Designing a minibinder for a Parcubacteria DUF4258 domain-containing protein

Target sequence: MKLNFIKTADKFLWTNHAQQKMRFYRLSESRVKRVVRHPARVERGIATETSACMQRGDSRKRKEEVWVMYQRKIQTSKDKIVIISAWRYPGVSPLGEPFPIPEDVLTDLKEFIREKAARC

Starting binder sequence: MSAAPRPLTKAELRQLDRDFDEMIALLRRNGLGRPWKSPADRRRYRELMERVARAANLVFFNQ

Here is the predicted structure of the unmutated complex.
Amino acid sequence: MKLNFIKTADKFLWTNHAQQKMRFYRLSESRVKRVVRHPARVERGIATETSACMQRGDSRKRKEEVWVMYQRKIQTSKDKIVIISAWRYPGVSPLGEPFPIPEDVLTDLKEFIREKAARC
Amino acid sequence: MSAAPRPLTKAELRQLDRDFDEMIALLRRNGLGRPWKSPADRRRYRELMERVARAANLVFFNQ
């Protein structure tokens, strides 16, 4: 039997934008890591090398999804997982259509891209 | 990757701003959490997402 003893020691890196959204949407690091590690849905994120992934977060009162957008940076020894943003979505987003990004998150994603462009 | 990373030009940054603004306007018109009411709006949103993704790809390799 072959056991997976090696946890890829993926390093989670938290952007300022992601930390702000996590505070706003009341999402812990543990919750965000769980979504990235065990997603129910994965989409291409704001760029080809980014991903947006989701888990259901339903409560007794309403249906909800928890979304995380991240970039995986492939390294020689271990990957780095840069968390770009995270949010809660009230409802169930339809498959086969663009996944919903709230207006406040879209605004932050634009700023994130502009910040990256400035560091070139 | 086929293209080398580079900064965005001023024109590309202005286009990025316009594209994001149009995406937000489309979302406001449609409302969150529902299927797209207008197939033309859905197509436009996808086009904008692809255009933004191309611009973003240029900068994400410059980490």
């Amino acid at each position: 039997m072959k056991l997976n003893f090696i946890k890829t020691a993926d390093k989670f890196l938290w952007t300022n934008h992601a930390q702000q959204k996590m505070r706003f949407y009341r999402l812990s690091e543990s919750r965000v890591k769980r979504v990235v590690r065990h997603p129910a849905r994965v989409e291409r994120g704001i760029a080809t090398e980014t991903s947006a992934c989701m888990q259901r977060g339903d409560s007794r009162k309403r249906k909800e999804e928890v979304w995380v957008m991240y970039q995986r940076k492939i390294q020689t020894s271990k990957d780095k997982i840069v968390i770009i943003s995270a949010w809660r979505y009230p409802g169930v987003s339809p498959l086969g259509e663009p996944f919903p990004i709230p207006e406040d998150v879209l605004t932050d994603l634009k700023e994130f891209i502009r910040e990256k462009a400035a560091r070139c | 990757m086929s293209a080398a990373p580079r900064p965005l030009t001023k024109a590309e940054l202005r286009q990025l701003d316009r594209d994001f603004d149009e995406m937000i306007a489309l979302l406001r018109r449609n409302g969150l959490g529902r299927p797209w009411k207008s197939p033309a709006d859905r197509r436009r949103y996808r086009e904008l997402m692809e255009r933004v993704a191309r611009a973003a790809n240029l900068v994400f390799f410059n980490q």

All structures and binding outcomes here come from computational prediction, and none is measured in an experiment.

Q: Could the binder changes Phe20→Thr and Arg28→Ile weaken the interaction with the target?

A: Yes, they are predicted to weaken it greatly, and no reliable complex emerges. In the first helix, Phe20 packs against target Ile46, Leu106, Leu109, Lys110 and Ile113, while Arg28 forms a salt bridge with target Glu103. Losing either the large ring or the charge could be responsible. The starting sequence remains the working design, which is replaced only when a variant improves on it.

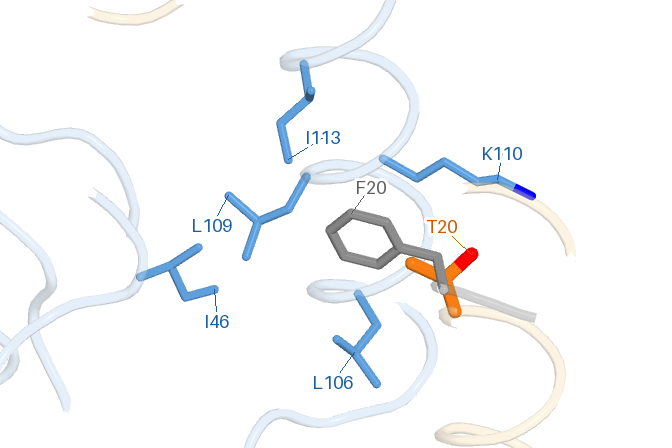
Phe20→Thr near target Ile46, Leu106, Leu109, Lys110 and Ile113, with the old side chain gray, the new one orange and target residues blue. Here and below, any dashes link polar atoms that lie close in one sampled model; a bond that most other predictions lack is treated as absent in the text.

Q: After Ile24→Phe and Phe60→Tyr, does the binder bind more or less avidly?

A: Less avidly, the prediction suggests. Phe24 keeps the first helix's contacts with target Glu103 and Leu106. In the second helix, Tyr60 trades packing against target Ile46, Ala47 and Phe112 for packing and a hydrogen bond with Gln71. Its hydroxyl may suit that greasy patch poorly, though neither change is tested alone.

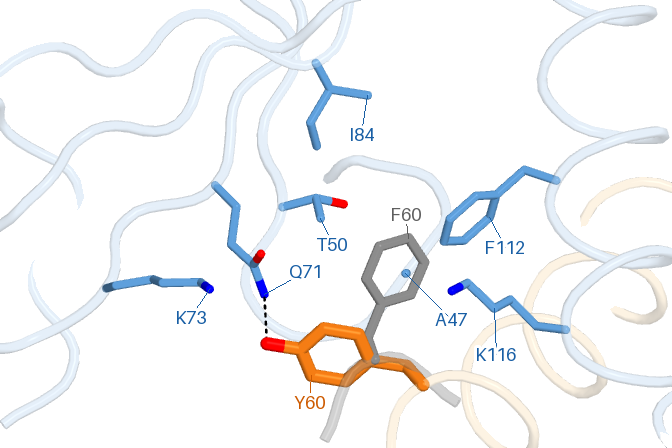
Phe60→Tyr among target Ala47, Gln71, Phe112 and their neighbors.

Q: Do Leu8→Gln, Met23→Ile, Ile24→Asn and Pro35→Leu undermine what the working design does well?

A: Yes, predicted binding falls. In the loops, Gln8 still meets target Ala117, and position 35 has little contact either way. In the first helix, Ile23 only grazes target Leu106 and Asn24 leaves it, so poorer cover of this hydrophobic residue is a plausible cause.

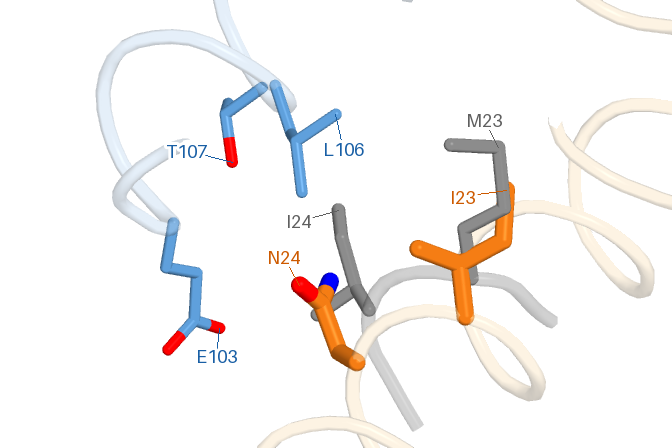
Ile24→Asn and Met23→Ile near target Glu103, Leu106 and Thr107.

Q: Could Ala53→Ser weaken the interaction?

A: Unlikely; it is predicted to strengthen it. Ala53, in the second helix, only brushes the target loop from Ile46 to Thr48. Serine adds a hydrogen bond to the backbone of Ile46, probably satisfying a polar group with little extra bulk. This variant becomes the working design.

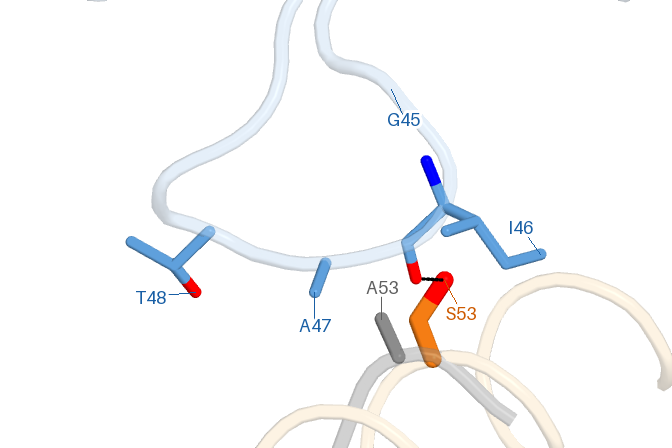
Ala53→Ser beside target Gly45, Ile46, Ala47 and Thr48.

Q: After Arg28→Lys, Asn57→Phe, Val59→Pro and Asn62→Gln, is binding more or less avid?

A: Much less avid in the model, and the binder shifts position. Lys28 keeps the salt bridge to target Glu103, and position 62, in the tail, remains marginal. Phe57 cannot make asparagine's hydrogen bonds to target Thr48, and Pro59 loses valine's packing on target Lys116 and Ala117. Proline may also distort the second helix. The new Ser53 hydrogen bond disappears too.

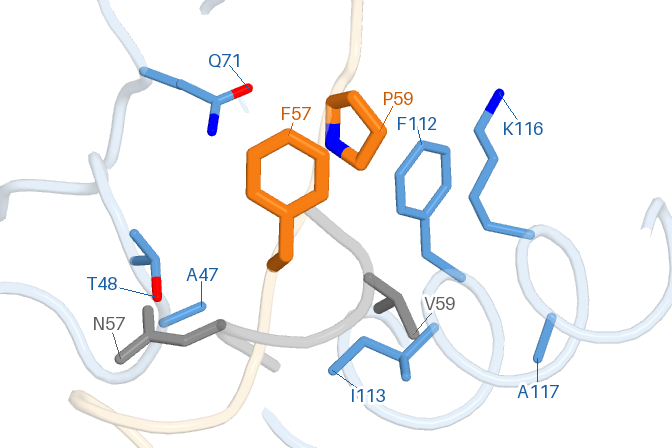
Asn57→Phe and Val59→Pro near target Thr48, Lys116, Ala117 and their neighbors.

Q: Do Arg6→Phe and Arg28→Asn undermine the working design?

A: Yes, expected binding drops sharply. Phe6, in the opening loop, gains packing on target Lys116, Ala117 and Cys120, but the short, neutral Asn28 gives up the salt bridge to target Glu103. That loss may matter, and the added contacts do not rescue the variant.

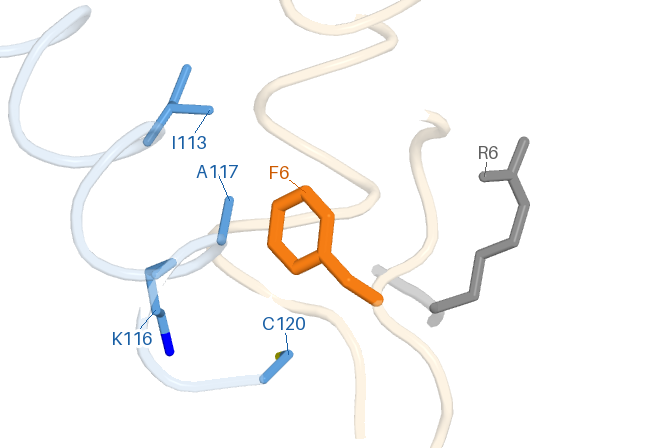
Arg6→Phe near target Ile113, Lys116, Ala117 and Cys120, with the old binder laid onto the new pose.

Q: Could Asp17→Ala and Ala56→Tyr weaken the interaction?

A: Yes, severely by prediction, leaving no dependable binding arrangement. Ala17 cannot keep the first helix's salt bridge to target Arg114. Ala56, in the second helix, sits against target Ile113, where tyrosine may simply be too large. Either could explain the result.

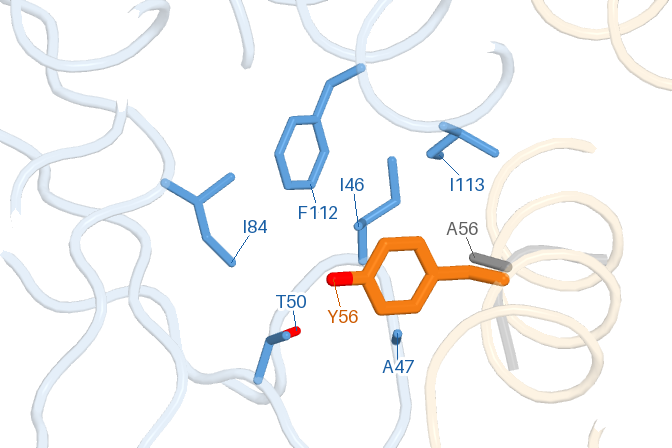
Ala56→Tyr near target Ile46, Ala47, Phe112, Ile113 and their neighbors.

Q: After Val59→Trp and Phe61→Arg, is binding more or less avid?

A: Far less avid, as computed. Near the end of the second helix, Trp59 still packs on target Lys116 and Ala117, while Arg61 loses the contact with target Glu49 despite their opposite charges. Binder Leu16 also leaves target Ile113, so the bulky tryptophan may be disturbing nearby packing.

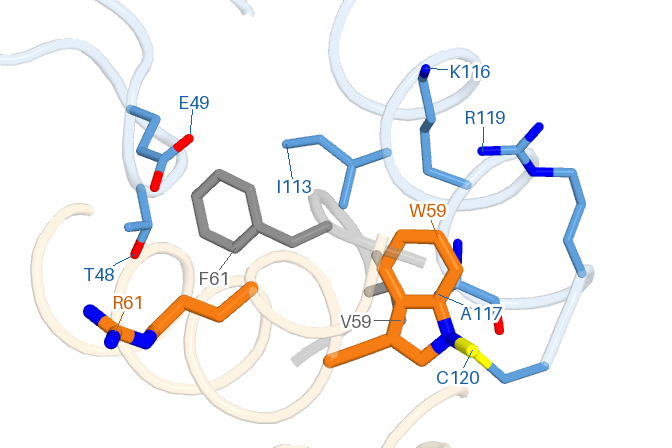
Val59→Trp and Phe61→Arg near target Glu49, Lys116, Ala117 and their neighbors.

Q: Do Arg6→Met, Arg34→Ile, Pro35→Phe and Asn57→Gly undermine the working design?

A: Yes, predicted binding is much weaker. Among the loop changes, Ile34 gains packing on target Tyr89, while Met6 and Phe35 make no lasting contact. Gly57 loses the hydrogen bonds to target Thr48 and may loosen the second helix, making it a likely contributor.

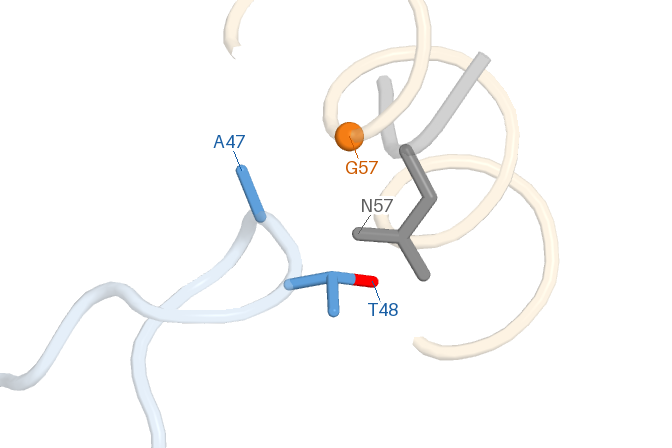
Asn57→Gly beside target Ala47 and Thr48.

Q: Could Asn57→Asp and Phe60→Met weaken the interaction?

A: Unlikely; the model expects it to strengthen. Asp57 keeps both hydrogen bonds to target Thr48 and adds a salt bridge to target Arg44. Met60 touches fewer residues than phenylalanine but stays on target Phe112 and Lys116. The new charge pair is an appealing explanation, though the two changes are not separated. Both join the working design.

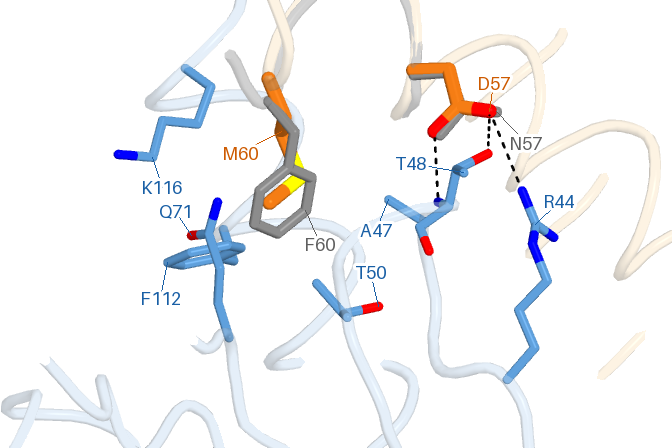
Phe60→Met and Asn57→Asp near target Arg44, Thr48, Phe112, Lys116 and their neighbors.

Q: After Arg6→Lys, Arg46→Tyr, Val59→Ala and Phe61→Trp, is binding more or less avid?

A: Less avid, it seems from the prediction. Lys6 loses only a glancing contact. In the second helix, Tyr46 drops a hydrogen bond to the backbone of target Gly96, Ala59 no longer reaches target Cys120, and Trp61 leaves target Ala47, Glu49 and Gln71. Several small losses may add up.

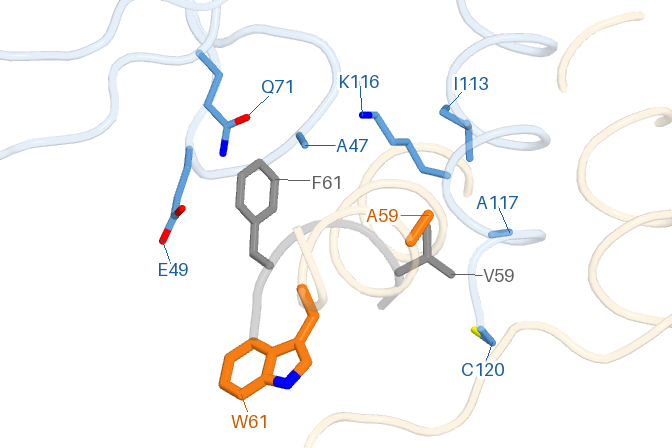
Val59→Ala and Phe61→Trp near target Glu49, Gln71, Ala117, Cys120 and their neighbors.

Q: Does Met23→Gln undermine the working design?

A: Yes, modelled binding weakens. Glutamine still packs on target Leu106 from the first helix, but its polar amide is probably a poorer partner for leucine than methionine's nonpolar chain. Keeping a contact need not preserve its value.

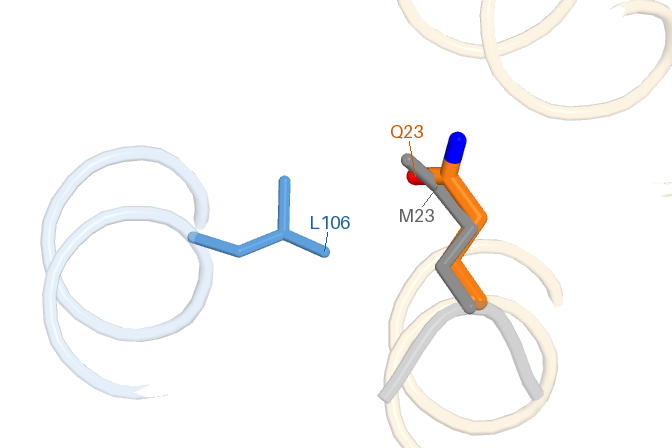
Met23→Gln beside target Leu106.

Q: Could Met1→Gln and Leu27→Val weaken the interaction?

A: Unlikely; predicted binding stays similar. The first residue has no steady contact before or after. Position 27, in the first helix, only skims target Ile101 and Leu106 with either side chain, which may explain the tolerance. Neither change is adopted here.

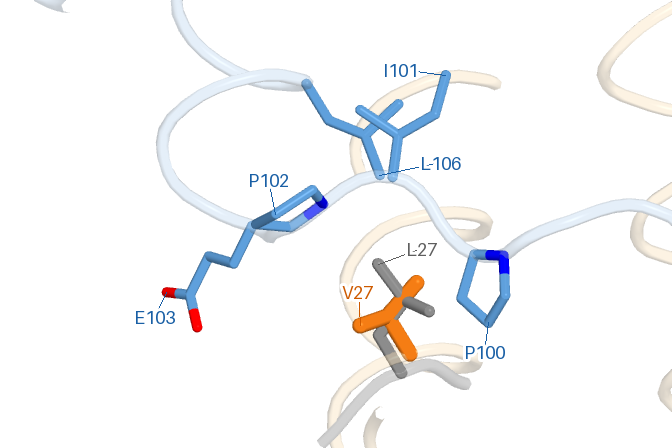
Leu27→Val near target Ile101, Glu103, Leu106 and their neighbors.

Q: After Arg42→His, is binding more or less avid?

A: Less avid, according to the model. Arg42, in the second helix, lies against target Glu97 and Pro98, whereas histidine reaches only Glu97. Binder Arg46 also loses its hydrogen bond to target Gly96. A long, positive side chain probably suits this acidic loop better.

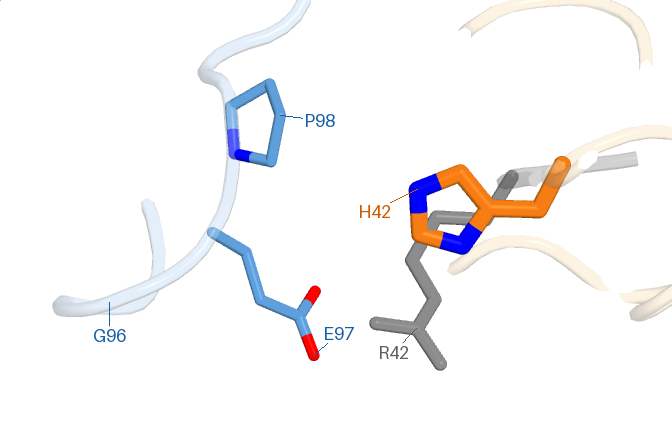
Arg42→His beside target Gly96, Glu97 and Pro98.

Q: Do Tyr45→Met and Phe61→His undermine the working design?

A: No, the variant keeps pace in predicted binding, though it is not adopted. Met45 preserves the second helix's packing on target Pro98. His61 gives up packing on target Ala47, Glu49 and Gln71, suggesting that those contacts are dispensable and may not explain the earlier setbacks involving position 61.

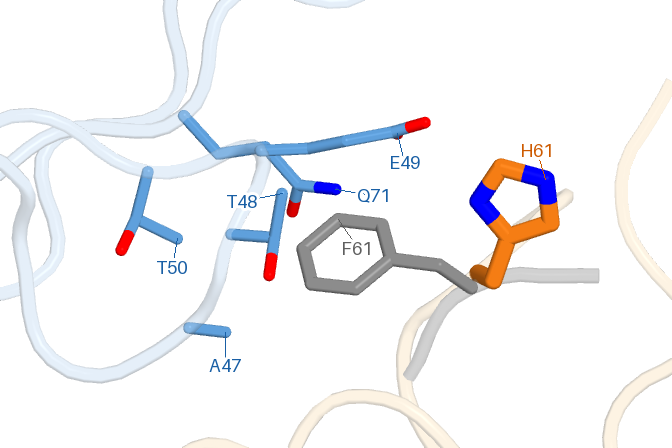
Phe61→His near target Ala47, Glu49, Gln71 and their neighbors.

Q: Could Tyr45→Arg weaken the interaction?

A: Unlikely; it is expected to stay about the same. Arginine also packs on target Pro98, presumably through its hydrocarbon stem, so an aromatic ring appears unnecessary. The working design keeps Tyr45.

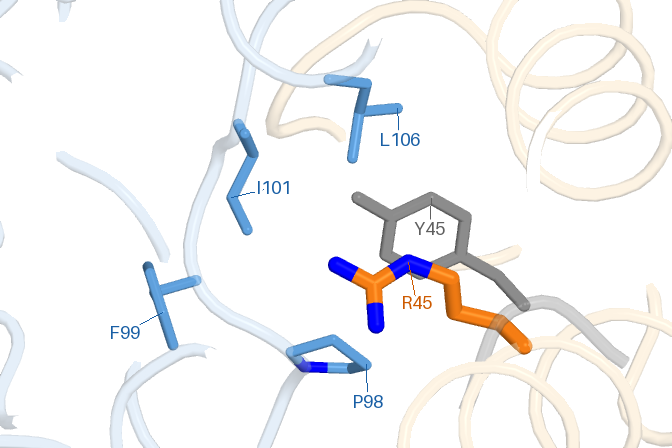
Tyr45→Arg near target Pro98, Phe99, Ile101 and Leu106.

Q: After Ala3→Arg, Asp21→Ala, Leu27→Val and Leu58→Ala, is binding more or less avid?

A: More avid, the prediction indicates. Positions 3, in the opening loop, and 58, in the second helix, make no steady contact. In the first helix, Ala21 drops a faint contact with target Lys110, and Val27 just brushes target Leu106. Binder Leu32 gains packing on target Pro100, but the contacts do not clearly explain the gain. All four changes enter the working design.

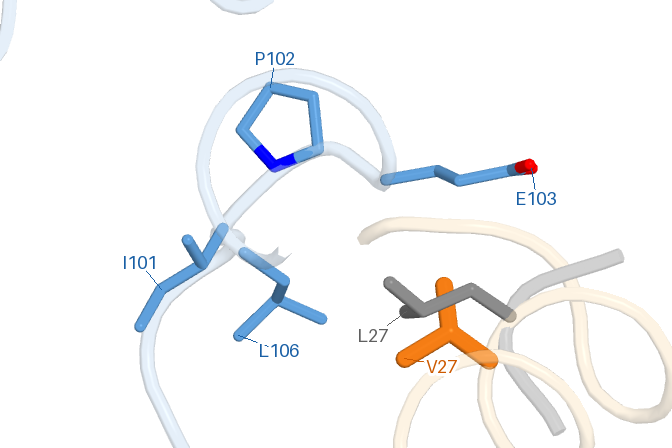
Leu27→Val near target Ile101, Pro102, Glu103 and Leu106.

Q: Does Leu16→Ala undermine the working design?

A: Yes, computed binding declines. Leu16 packs on target Lys110 and Ile113 from the first helix, and alanine reaches neither. Binder Leu8, Leu13 and Asp17 also lose contacts, so leucine's bulk probably helps seat this whole stretch.

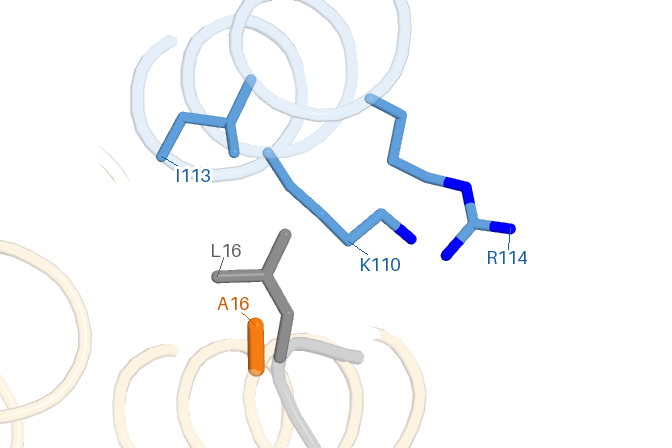
Leu16→Ala near target Lys110, Ile113 and Arg114.

Q: Could Ile24→Asp, Gly33→Ala, Tyr45→His and Ala56→Ile weaken the interaction?

A: Yes, the predicted loss is large, and no convincing complex forms. Asp24 would put a negative charge beside target Glu103 and Leu106, and Ile56 could crowd target Ala47 and Ile113. The loop residue Gly33 has only slight contact with target Tyr89, and position 45 tolerates some other side chains against target Pro98. The first two explanations seem likelier, but no change is isolated.

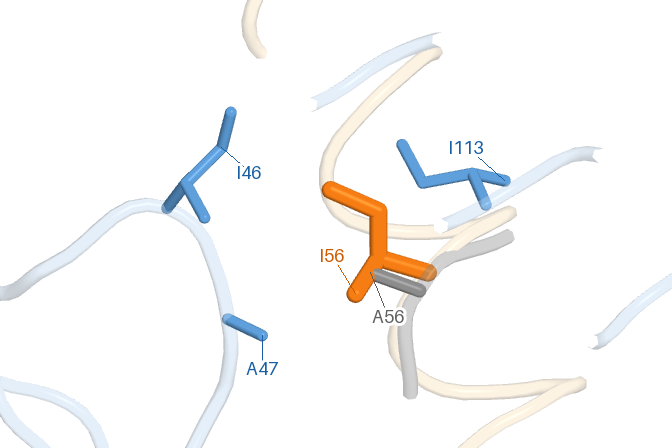
Ala56→Ile near target Ile46, Ala47 and Ile113.

The best design overall carries Ala3→Arg, Asp21→Ala, Leu27→Val, Ala53→Ser, Asn57→Asp, Leu58→Ala and Phe60→Met. It is predicted to bind far better than the starting design, with a confidently modelled interface.

Final binder sequence: MSRAPRPLTKAELRQLDRDFAEMIALVRRNGLGRPWKSPADRRRYRELMERVSRAADAVMFNQ

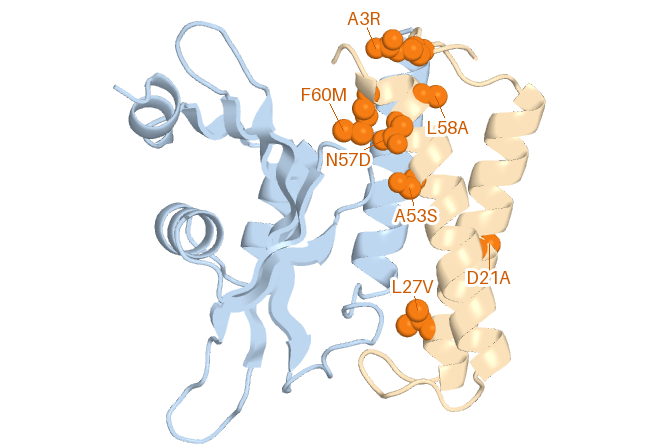
The final complex, with the target pale blue, the binder pale orange and side chains that differ from the start as orange spheres.

Against this target, the predictions favor hydrophobic cover of the helix bearing Leu106, Leu109, Phe112, Ile113 and Ala117, supplied by binder Leu16, Phe20, Met23, Ile24, Val59 and Met60. Around it they favor complementary charges: binder Asp17 facing target Lys110 and Arg114, Arg28 facing Glu103, and Arg42 facing Glu97. The target loop from Ile46 to Thr48 appears to want compact hydrogen-bonding partners, binder Ser53 and Asp57, with the aspartate also pairing with target Arg44. Binder positions 27, 45 and 61 accept some substitutions.

Single changes argue against shrinking Leu16, making Met23 polar or replacing Arg42 with histidine. Less certainly, because the evidence comes from combined changes, the predictions disfavor enlarging Ala56, shrinking Phe20, putting polar residues at 24, removing the charge at 28, replacing Val59 or giving up the hydrogen bonds at 57.